# Fitting a helical minibinder to a biotin/lipoyl-containing protein

A surface that mixes small hydrophobic side chains with acidic ones poses a double problem. A binder has to cover the greasy parts, yet any carboxylate or backbone group it shields from water needs a new partner. Such a surface is found on our target, a biotin/lipoyl-containing protein from Achromobacter, of which the sequence here may be a single domain.

Target sequence: MDIEVVMPAIGAGTTQGKILQWLKQSGDAVKAGDILAEIETDKAVIELEALDSGVLHRIHVPAGDTEVPVGDVIATLLSEGGAAAEAASPPPAPAAVPADAPAAH

The starting binder, 88 residues long: SRRRRNRRNRRRAERILRKIRALYREFRRLFKKYKGDPRAQRLVFEYIISKINAAARQGGGLPRKFRRRIIIMAFYVKFLVRKKLAQQ

A model of the two together, with the target as the first chain:
Amino acid sequence: MDIEVVMPAIGAGTTQGKILQWLKQSGDAVKAGDILAEIETDKAVIELEALDSGVLHRIHVPAGDTEVPVGDVIATLLSEGGAAAEAASPPPAPAAVPADAPAAH
Amino acid sequence: SRRRRNRRNRRRAERILRKIRALYREFRRLFKKYKGDPRAQRLVFEYIISKINAAARQGGGLPRKFRRRIIIMAFYVKFLVRKKLAQQ
């Protein structure tokens, strides 16, 4: 399934960023936590970490001087489903919140 | 030693980062499960935000470079969670 990778918001007031460098290319295997790109914002240069494992399918915005609004799609990742989630399963759906249902606020 | 201490700090930071990423996957699962039930989806949202904040606080004692990664990841994941809620 396709997961959209978007230009990240890294702090209050960040509205856009530039992709300085892609560290993965289309077709590359990606594990959650791998660095996908170097992003420059008005606040900082950061490393964009993958949230999911899979294969980097398509880069929509190449590295360069293009300003990309926060939230715009910059790449697509083909996820292998649940395989990536195995090592970092959250605590079982929360002891403090009933299984699947928030019952009340 | 500094090398051993740095490895311990890195492992702790990575554990926190994995927890935050797992919370995002949990959010996506629960949010999809409650499609068509905005009240339940809002409660999932509030729960997940609270858990992300709690996980991020666990990094308070780490050296700055590890704290920075955790803060950025937490902010990014919370942004994605808010974006998803706003789109319905």

All structures here are predictions, and every verdict on binding comes from scoring them, with nothing measured.

In the starting model, the binder's third helix lies across the target's strands and neighboring loops, with its first helix alongside. Each trial mutates the current lead, the best design so far, and is compared with it. Mutations always refer to binder residues.

## Trial 1: R28->Y

R28->Y is predicted to bind far more weakly. In the first helix, R28 forms a salt bridge with target D52, whereas the tyrosine finds no steady partner. The binder shifts, and its K83 loses contact with target G71. A neutral ring cannot replace the ion pair, which probably helps hold the binder in register. The starting design remains the lead.

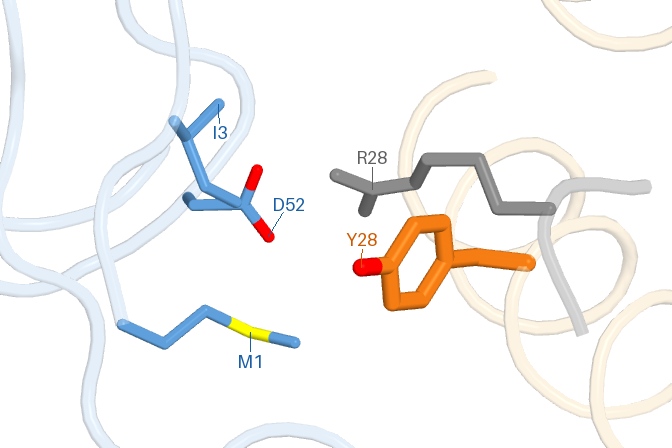
R28->Y beside target M1, I3 and D52, with the old side chain in gray, the new one in orange and target residues in blue. Dashes in these pictures mark polar contacts in a single prediction; the text follows the consensus of the predictions, so the two can differ.

## Trial 2: K33->N

The calculation sees little difference with K33->N. This first-helix lysine has no lasting contact, and asparagine only grazes P91 in the target's alanine- and proline-rich tail. The pose moves and binder R68 loses its hydrogen bond to the backbone of target V45, without an evident net cost. The mutation is not kept.

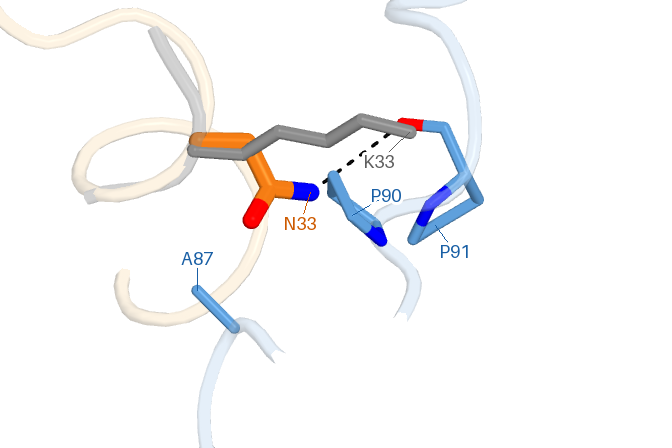
K33->N near target A87, P90 and P91, with the old binder laid onto the new pose.

## Trial 3: R68->Y

R68->Y is expected to reduce affinity. From the third helix, arginine donates a hydrogen bond to the backbone of target V45. Tyrosine makes no steady contact, and the binder repositions. A long, flexible donor seems better suited to reaching this strand, although the previous trial suggests that the bond alone may not explain the loss. R68 stays.

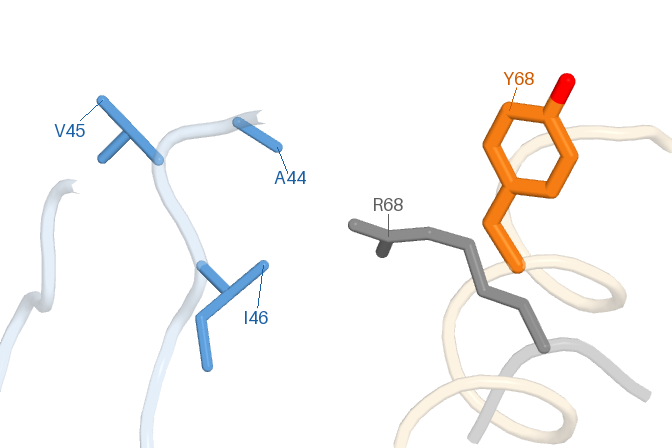
R68->Y next to target A44, V45 and I46.

## Trial 4: Y76->K/V77->L

Y76->K/V77->L is strongly disfavored by the calculation. In the lead, these third-helix neighbors cover a hydrophobic patch: Y76 rests on target P8, L48 and L51, and V77 also meets target L51. The variant cannot be placed with confidence. Lysine would bring a charge onto the patch and leucine could crowd it, but their effects cannot be separated. Both are discarded.

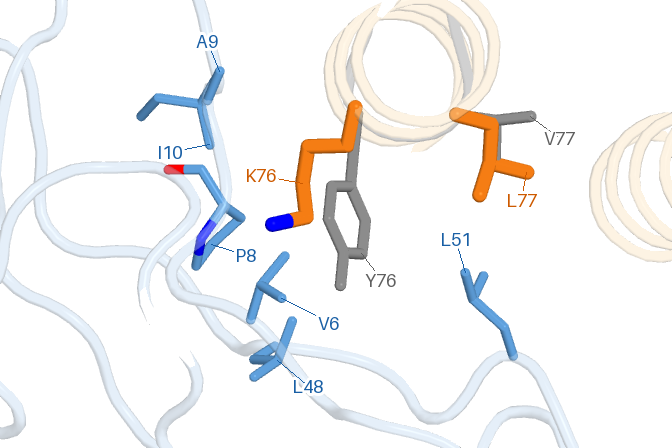
Y76->K/V77->L laid onto the earlier pose, among target V6, P8, L48 and L51.

## Trial 5: R39->E

By the score, R39->E is inferior. Neither side chain at this second-helix position touches the target steadily, so the contacts do not explain the result or the accompanying shift in pose. Reversing a charge might weaken the general attraction between a basic binder and an acidic target, but that is conjecture. The lead is unchanged.

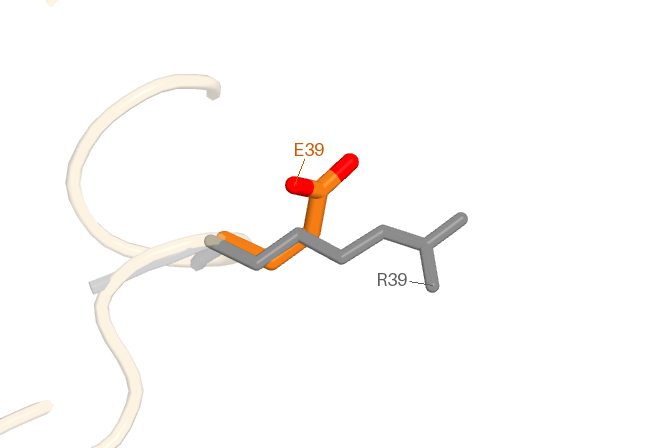
R39->E with the old binder laid onto the new pose and no target residue close enough to draw.

## Trial 6: L80->R

With L80->R, the binder is predicted to bind much more weakly. L80, in the third helix, only brushes target V6 and L51, yet arginine here leaves no reliable model of the complex. A long, charged side chain may be hard to accommodate beside these nonpolar residues. A light contact need not mark a free position, and L80 is retained.

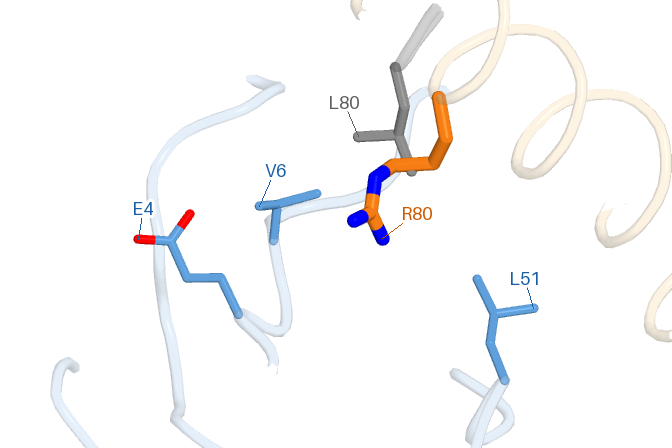
L80->R near target E4, V6 and L51.

## Trial 7: K83->I

K83->I is expected to reduce affinity sharply. Near the end of the third helix, lysine lies against target G71, and with isoleucine the binding arrangement becomes uncertain. Isoleucine is shorter, branched and uncharged, so the position may need reach, positive charge or both. The mutation is dropped.

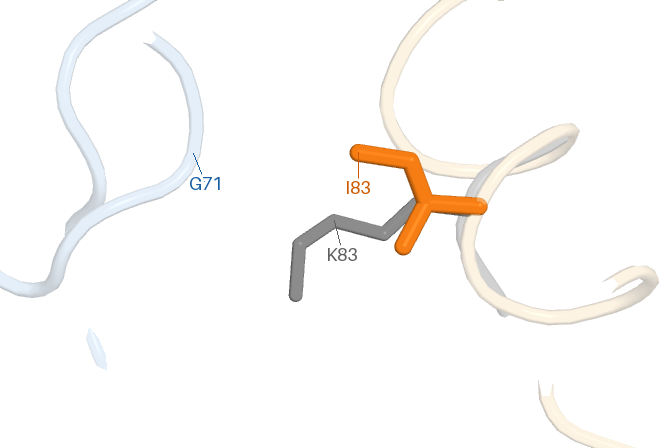
K83->I laid onto the earlier pose beside target G71.

## Trial 8: R18->S/L30->F

R18->S/L30->F leaves predicted binding about the same. Both positions are in the first helix, and neither original residue holds a steady contact. Serine adds none, while phenylalanine settles against target P91 and P92. Aromatic rings often stack well on proline, but this tail is probably flexible and may offer little reward. Neither mutation is carried forward.

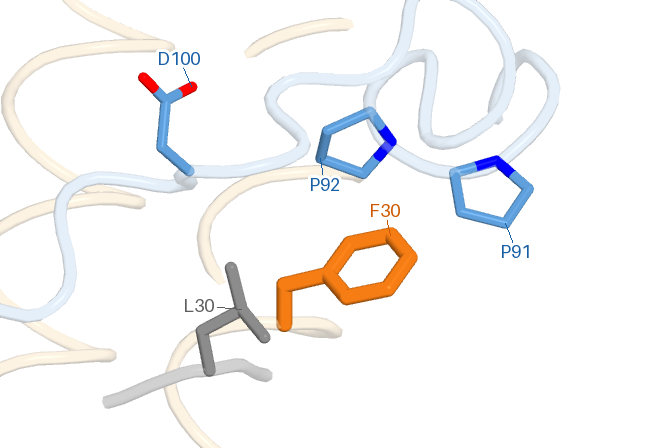
L30->F with target P91, P92 and D100.

## Trial 9: R21->L/Y24->W

The calculation heavily disfavors R21->L/Y24->W. In the first helix, R21 lies along target A32 and L51 and pairs with target E49, while Y24 leans on target L51. The double mutant has no dependable docking geometry. Leucine gives up charge and length, and tryptophan adds bulk, so either could be responsible. The starting design still leads.

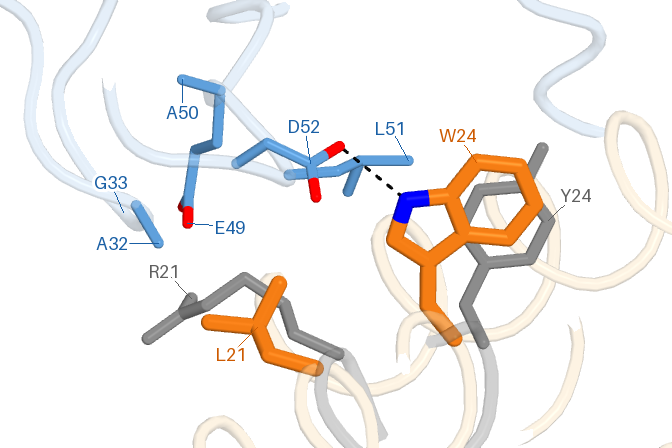
R21->L/Y24->W around target A32, E49, L51 and D52.

## Trial 10: Y24->H/K51->L

Y24->H/K51->L is predicted to bind more tightly. The smaller histidine touches target L51 more lightly than tyrosine does. Binder position 51, in the second helix, has no steady target contact as either lysine or leucine. The pose adjusts, and binder E26 comes to rest on target P91.

These contacts offer no clear explanation. A smaller ring might let the helices seat differently, or leucine might steady the binder's fold, but neither mutation can claim the credit alone. The double mutant becomes the current lead.

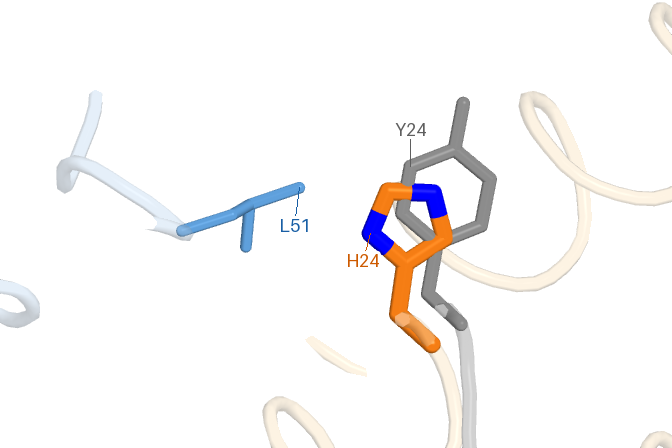
Y24->H beside target L51.

## Trial 11: Y76->D/L80->K

Y76->D/L80->K is far inferior by the score. In the current lead, Y76 hydrogen-bonds to the backbone of target V6 as well as covering target P8, L48 and L51. One turn along, L80 skims target V6 and L51. With both replaced, no convincing complex emerges. The likely cost is losing the ring and placing charges over a hydrophobic surface, though each mutation's share is unknown. Neither is kept.

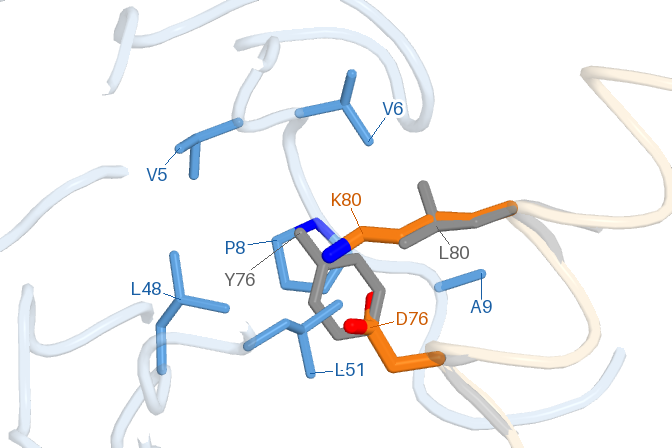
Y76->D/L80->K laid onto the earlier pose, facing target V6, P8, L48 and L51.

## Trial 12: R21->V

A large drop in affinity is expected from R21->V. In this lead, R21 packs against target A32 and L51, without its earlier salt bridge. Valine leaves the binder's placement unresolved. Arginine's long stem can make nonpolar contacts while its tip stays in water, and the shorter valine, also a poorer helix former, probably cannot do that job. This fits the earlier result with leucine, and R21 stays.

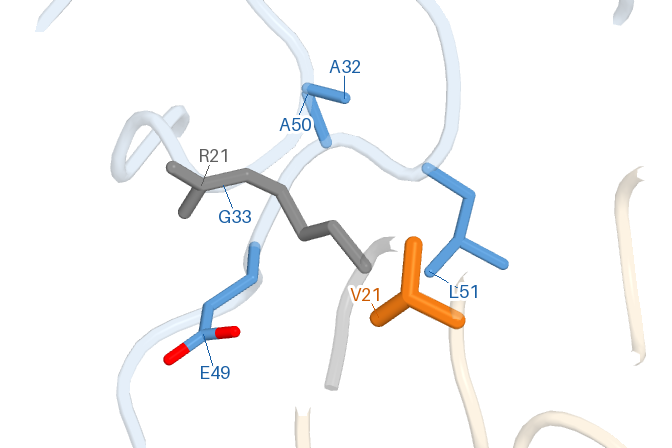
R21->V near target A32, E49 and L51.

## Trial 13: R69->H/L80->Y

R69->H/L80->Y is predicted to bind far more weakly. R69, in the third helix, forms a salt bridge with target E49, and L80 sits at the edge of target V6 and L51. The variant yields no trustworthy pose. Histidine is shorter and mostly neutral, so it is unlikely to sustain the ion pair, while tyrosine may be too large for position 80. The pair is set aside with the cause unassigned.

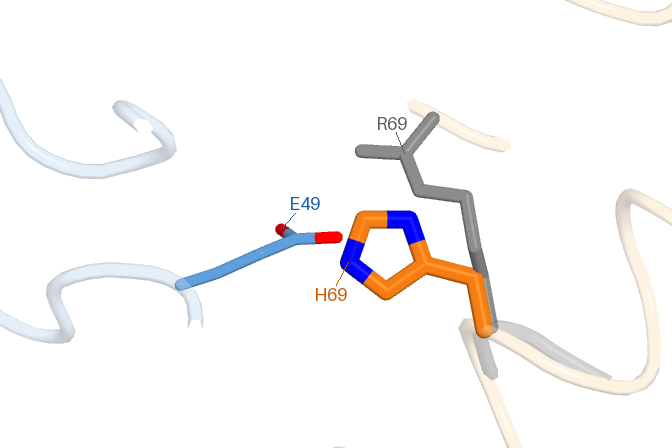
R69->H laid onto the earlier pose, opposite target E49.

## Trial 14: Y34->R

Y34->R is neither favored nor disfavored to any clear degree. The first-helix tyrosine just reaches target V97, and arginine has no steady partner. Binder E26 and Y47 also let go of target P91 and P94, respectively. That these tail contacts vanish at so little cost suggests they carry little of the interface. The lead stays as it is.

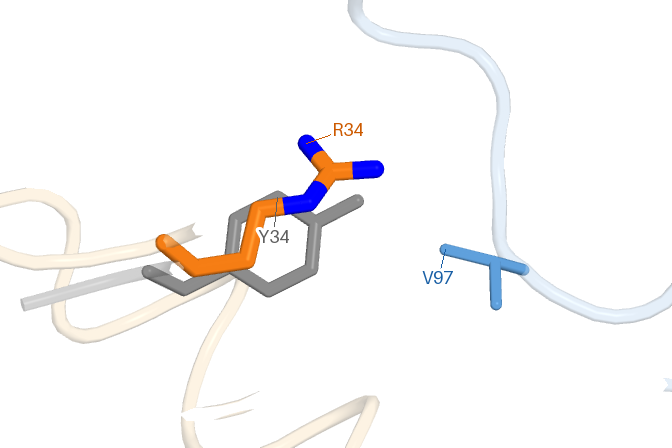
Y34->R near target V97.

## Trial 15: E26->M

The score places E26->M far below the current lead. In the first helix, glutamate rests on target P91, while methionine rests on target P94. This exchange does not account for so large a penalty, especially since the P91 contact looked dispensable in the previous trial. E26 is retained.

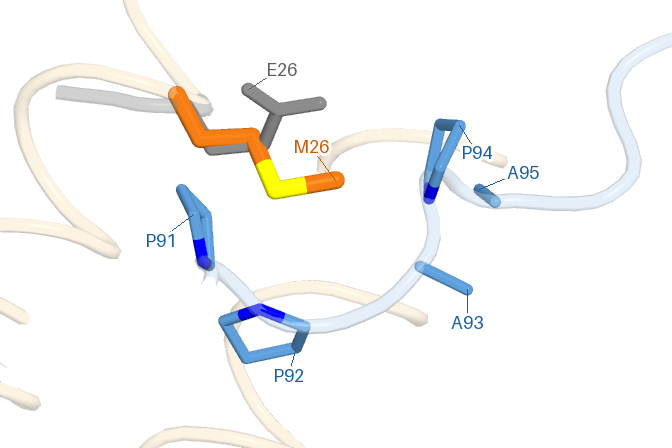
E26->M along the target tail from P91 to A95.

## Trial 16: F75->E

F75->E is expected to enhance affinity. From the third helix, phenylalanine packs on the target loop formed by A9, I10 and G11, whereas glutamate makes no steady contact. The pose changes, and binder E26 and Y47 release target P91 and P94.

Lost contacts do not explain a gain. Perhaps the ring holds the helix in a less suitable position, or glutamate pairs with basic residues within the binder. The mutation joins Y24->H/K51->L in the current lead.

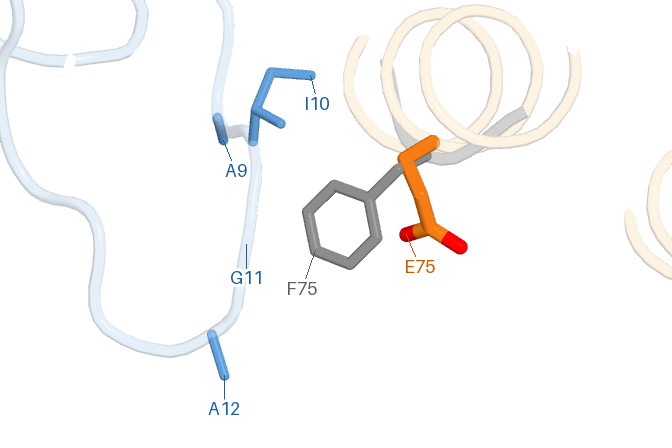
F75->E beside target A9, I10, G11 and A12.

## Trial 17: K83->R

The calculation favors K83->R. Lysine simply lies against target G71, but arginine hydrogen-bonds to that residue's backbone and forms a salt bridge with target E4. The binder shifts, and its Y47 gains contact with target A93. The broad guanidinium group can donate hydrogen bonds in several directions, which plausibly lets it link the strand and the loop. This also agrees with the poor showing of isoleucine, whose side chain can make neither bond. The mutation is carried forward.

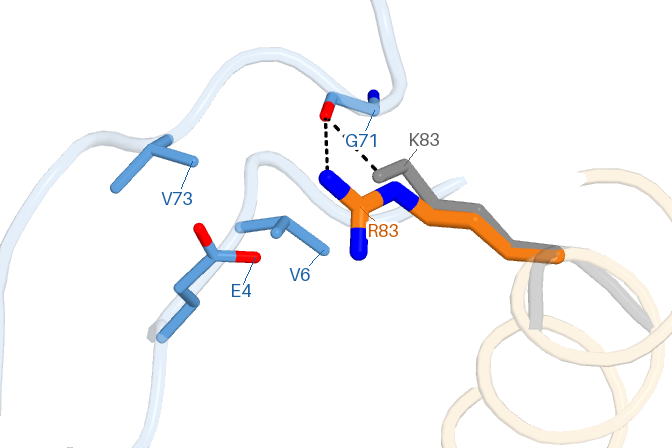
K83->R among target E4, V6, G71 and V73, with the old binder laid onto the new pose.

## Trial 18: F79->M

Predicted affinity hardly moves with F79->M. In the third helix, phenylalanine spans target V6, A9, V70 and G71, while methionine touches target P8 instead. Binder L80 and R83 now pack against target V6, and binder Y47 loses target A93. The neighbors may be compensating for the missing ring. F79 remains in the lead.

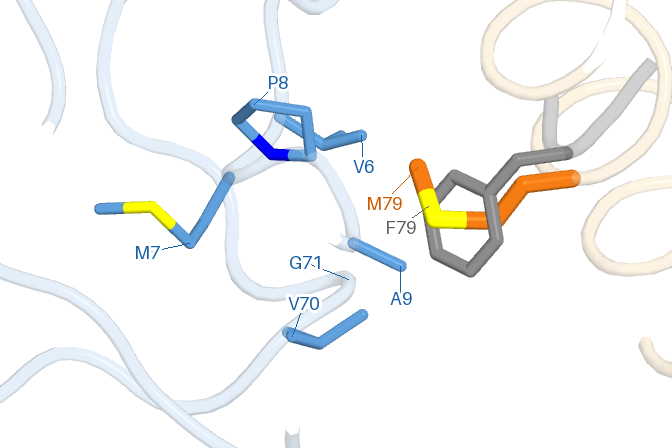
F79->M among target V6, P8, A9, V70 and G71.

## The resulting design

The best design is the lead from trial 17, carrying Y24->H/K51->L/F75->E/K83->R. It is predicted to bind far more tightly than the starting binder, and its interface is modelled with confidence.

Final sequence: SRRRRNRRNRRRAERILRKIRALHREFRRLFKKYKGDPRAQRLVFEYIISLINAAARQGGGLPRKFRRRIIIMAEYVKFLVRRKLAQQ

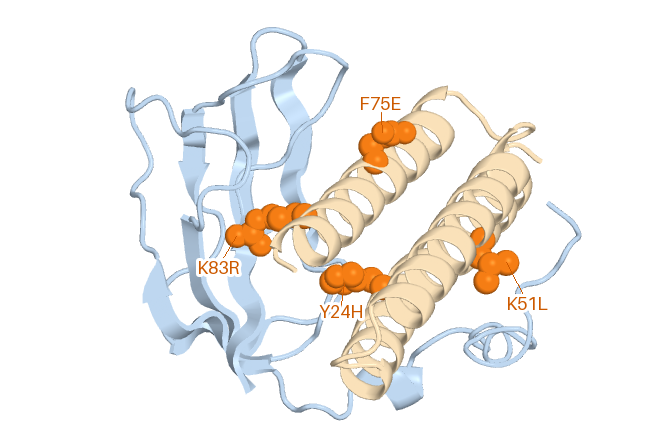
The final complex, with the target in pale blue, the binder in pale orange and the side chains that differ from the start as orange spheres.

## What this target wants from a binder

The predictions favor a nonpolar center on the binder's third helix. M73, Y76 and V77 cover target L51, and I72 meets target I46. Y76 also reaches target P8 and L48 and hydrogen-bonds to the V6 backbone, a role suited to a polar-tipped ring, although it is only ever mutated alongside another residue. Binder position 79 accepts phenylalanine or methionine, and position 80 fares best as leucine.

Around this center, the calculation favors arginines. Binder R28 pairs with target D52, R69 with target E49, and R83 with target E4 and the G71 backbone. Binder R68 reaches the backbone of target V45, and R21 lays its stem across target A32 and L51.

The predictions argue against putting charges on the central patch or exchanging these arginines for shorter or aromatic residues. Binder E26 and R39 are also best left in place, for reasons the contacts do not reveal. More hydrophobic contact is not always favored: position 75 does better as glutamate than as phenylalanine, histidine at 24 is favored together with leucine at binder position 51, and extra packing on the target's proline-rich tail brings no dependable predicted gain.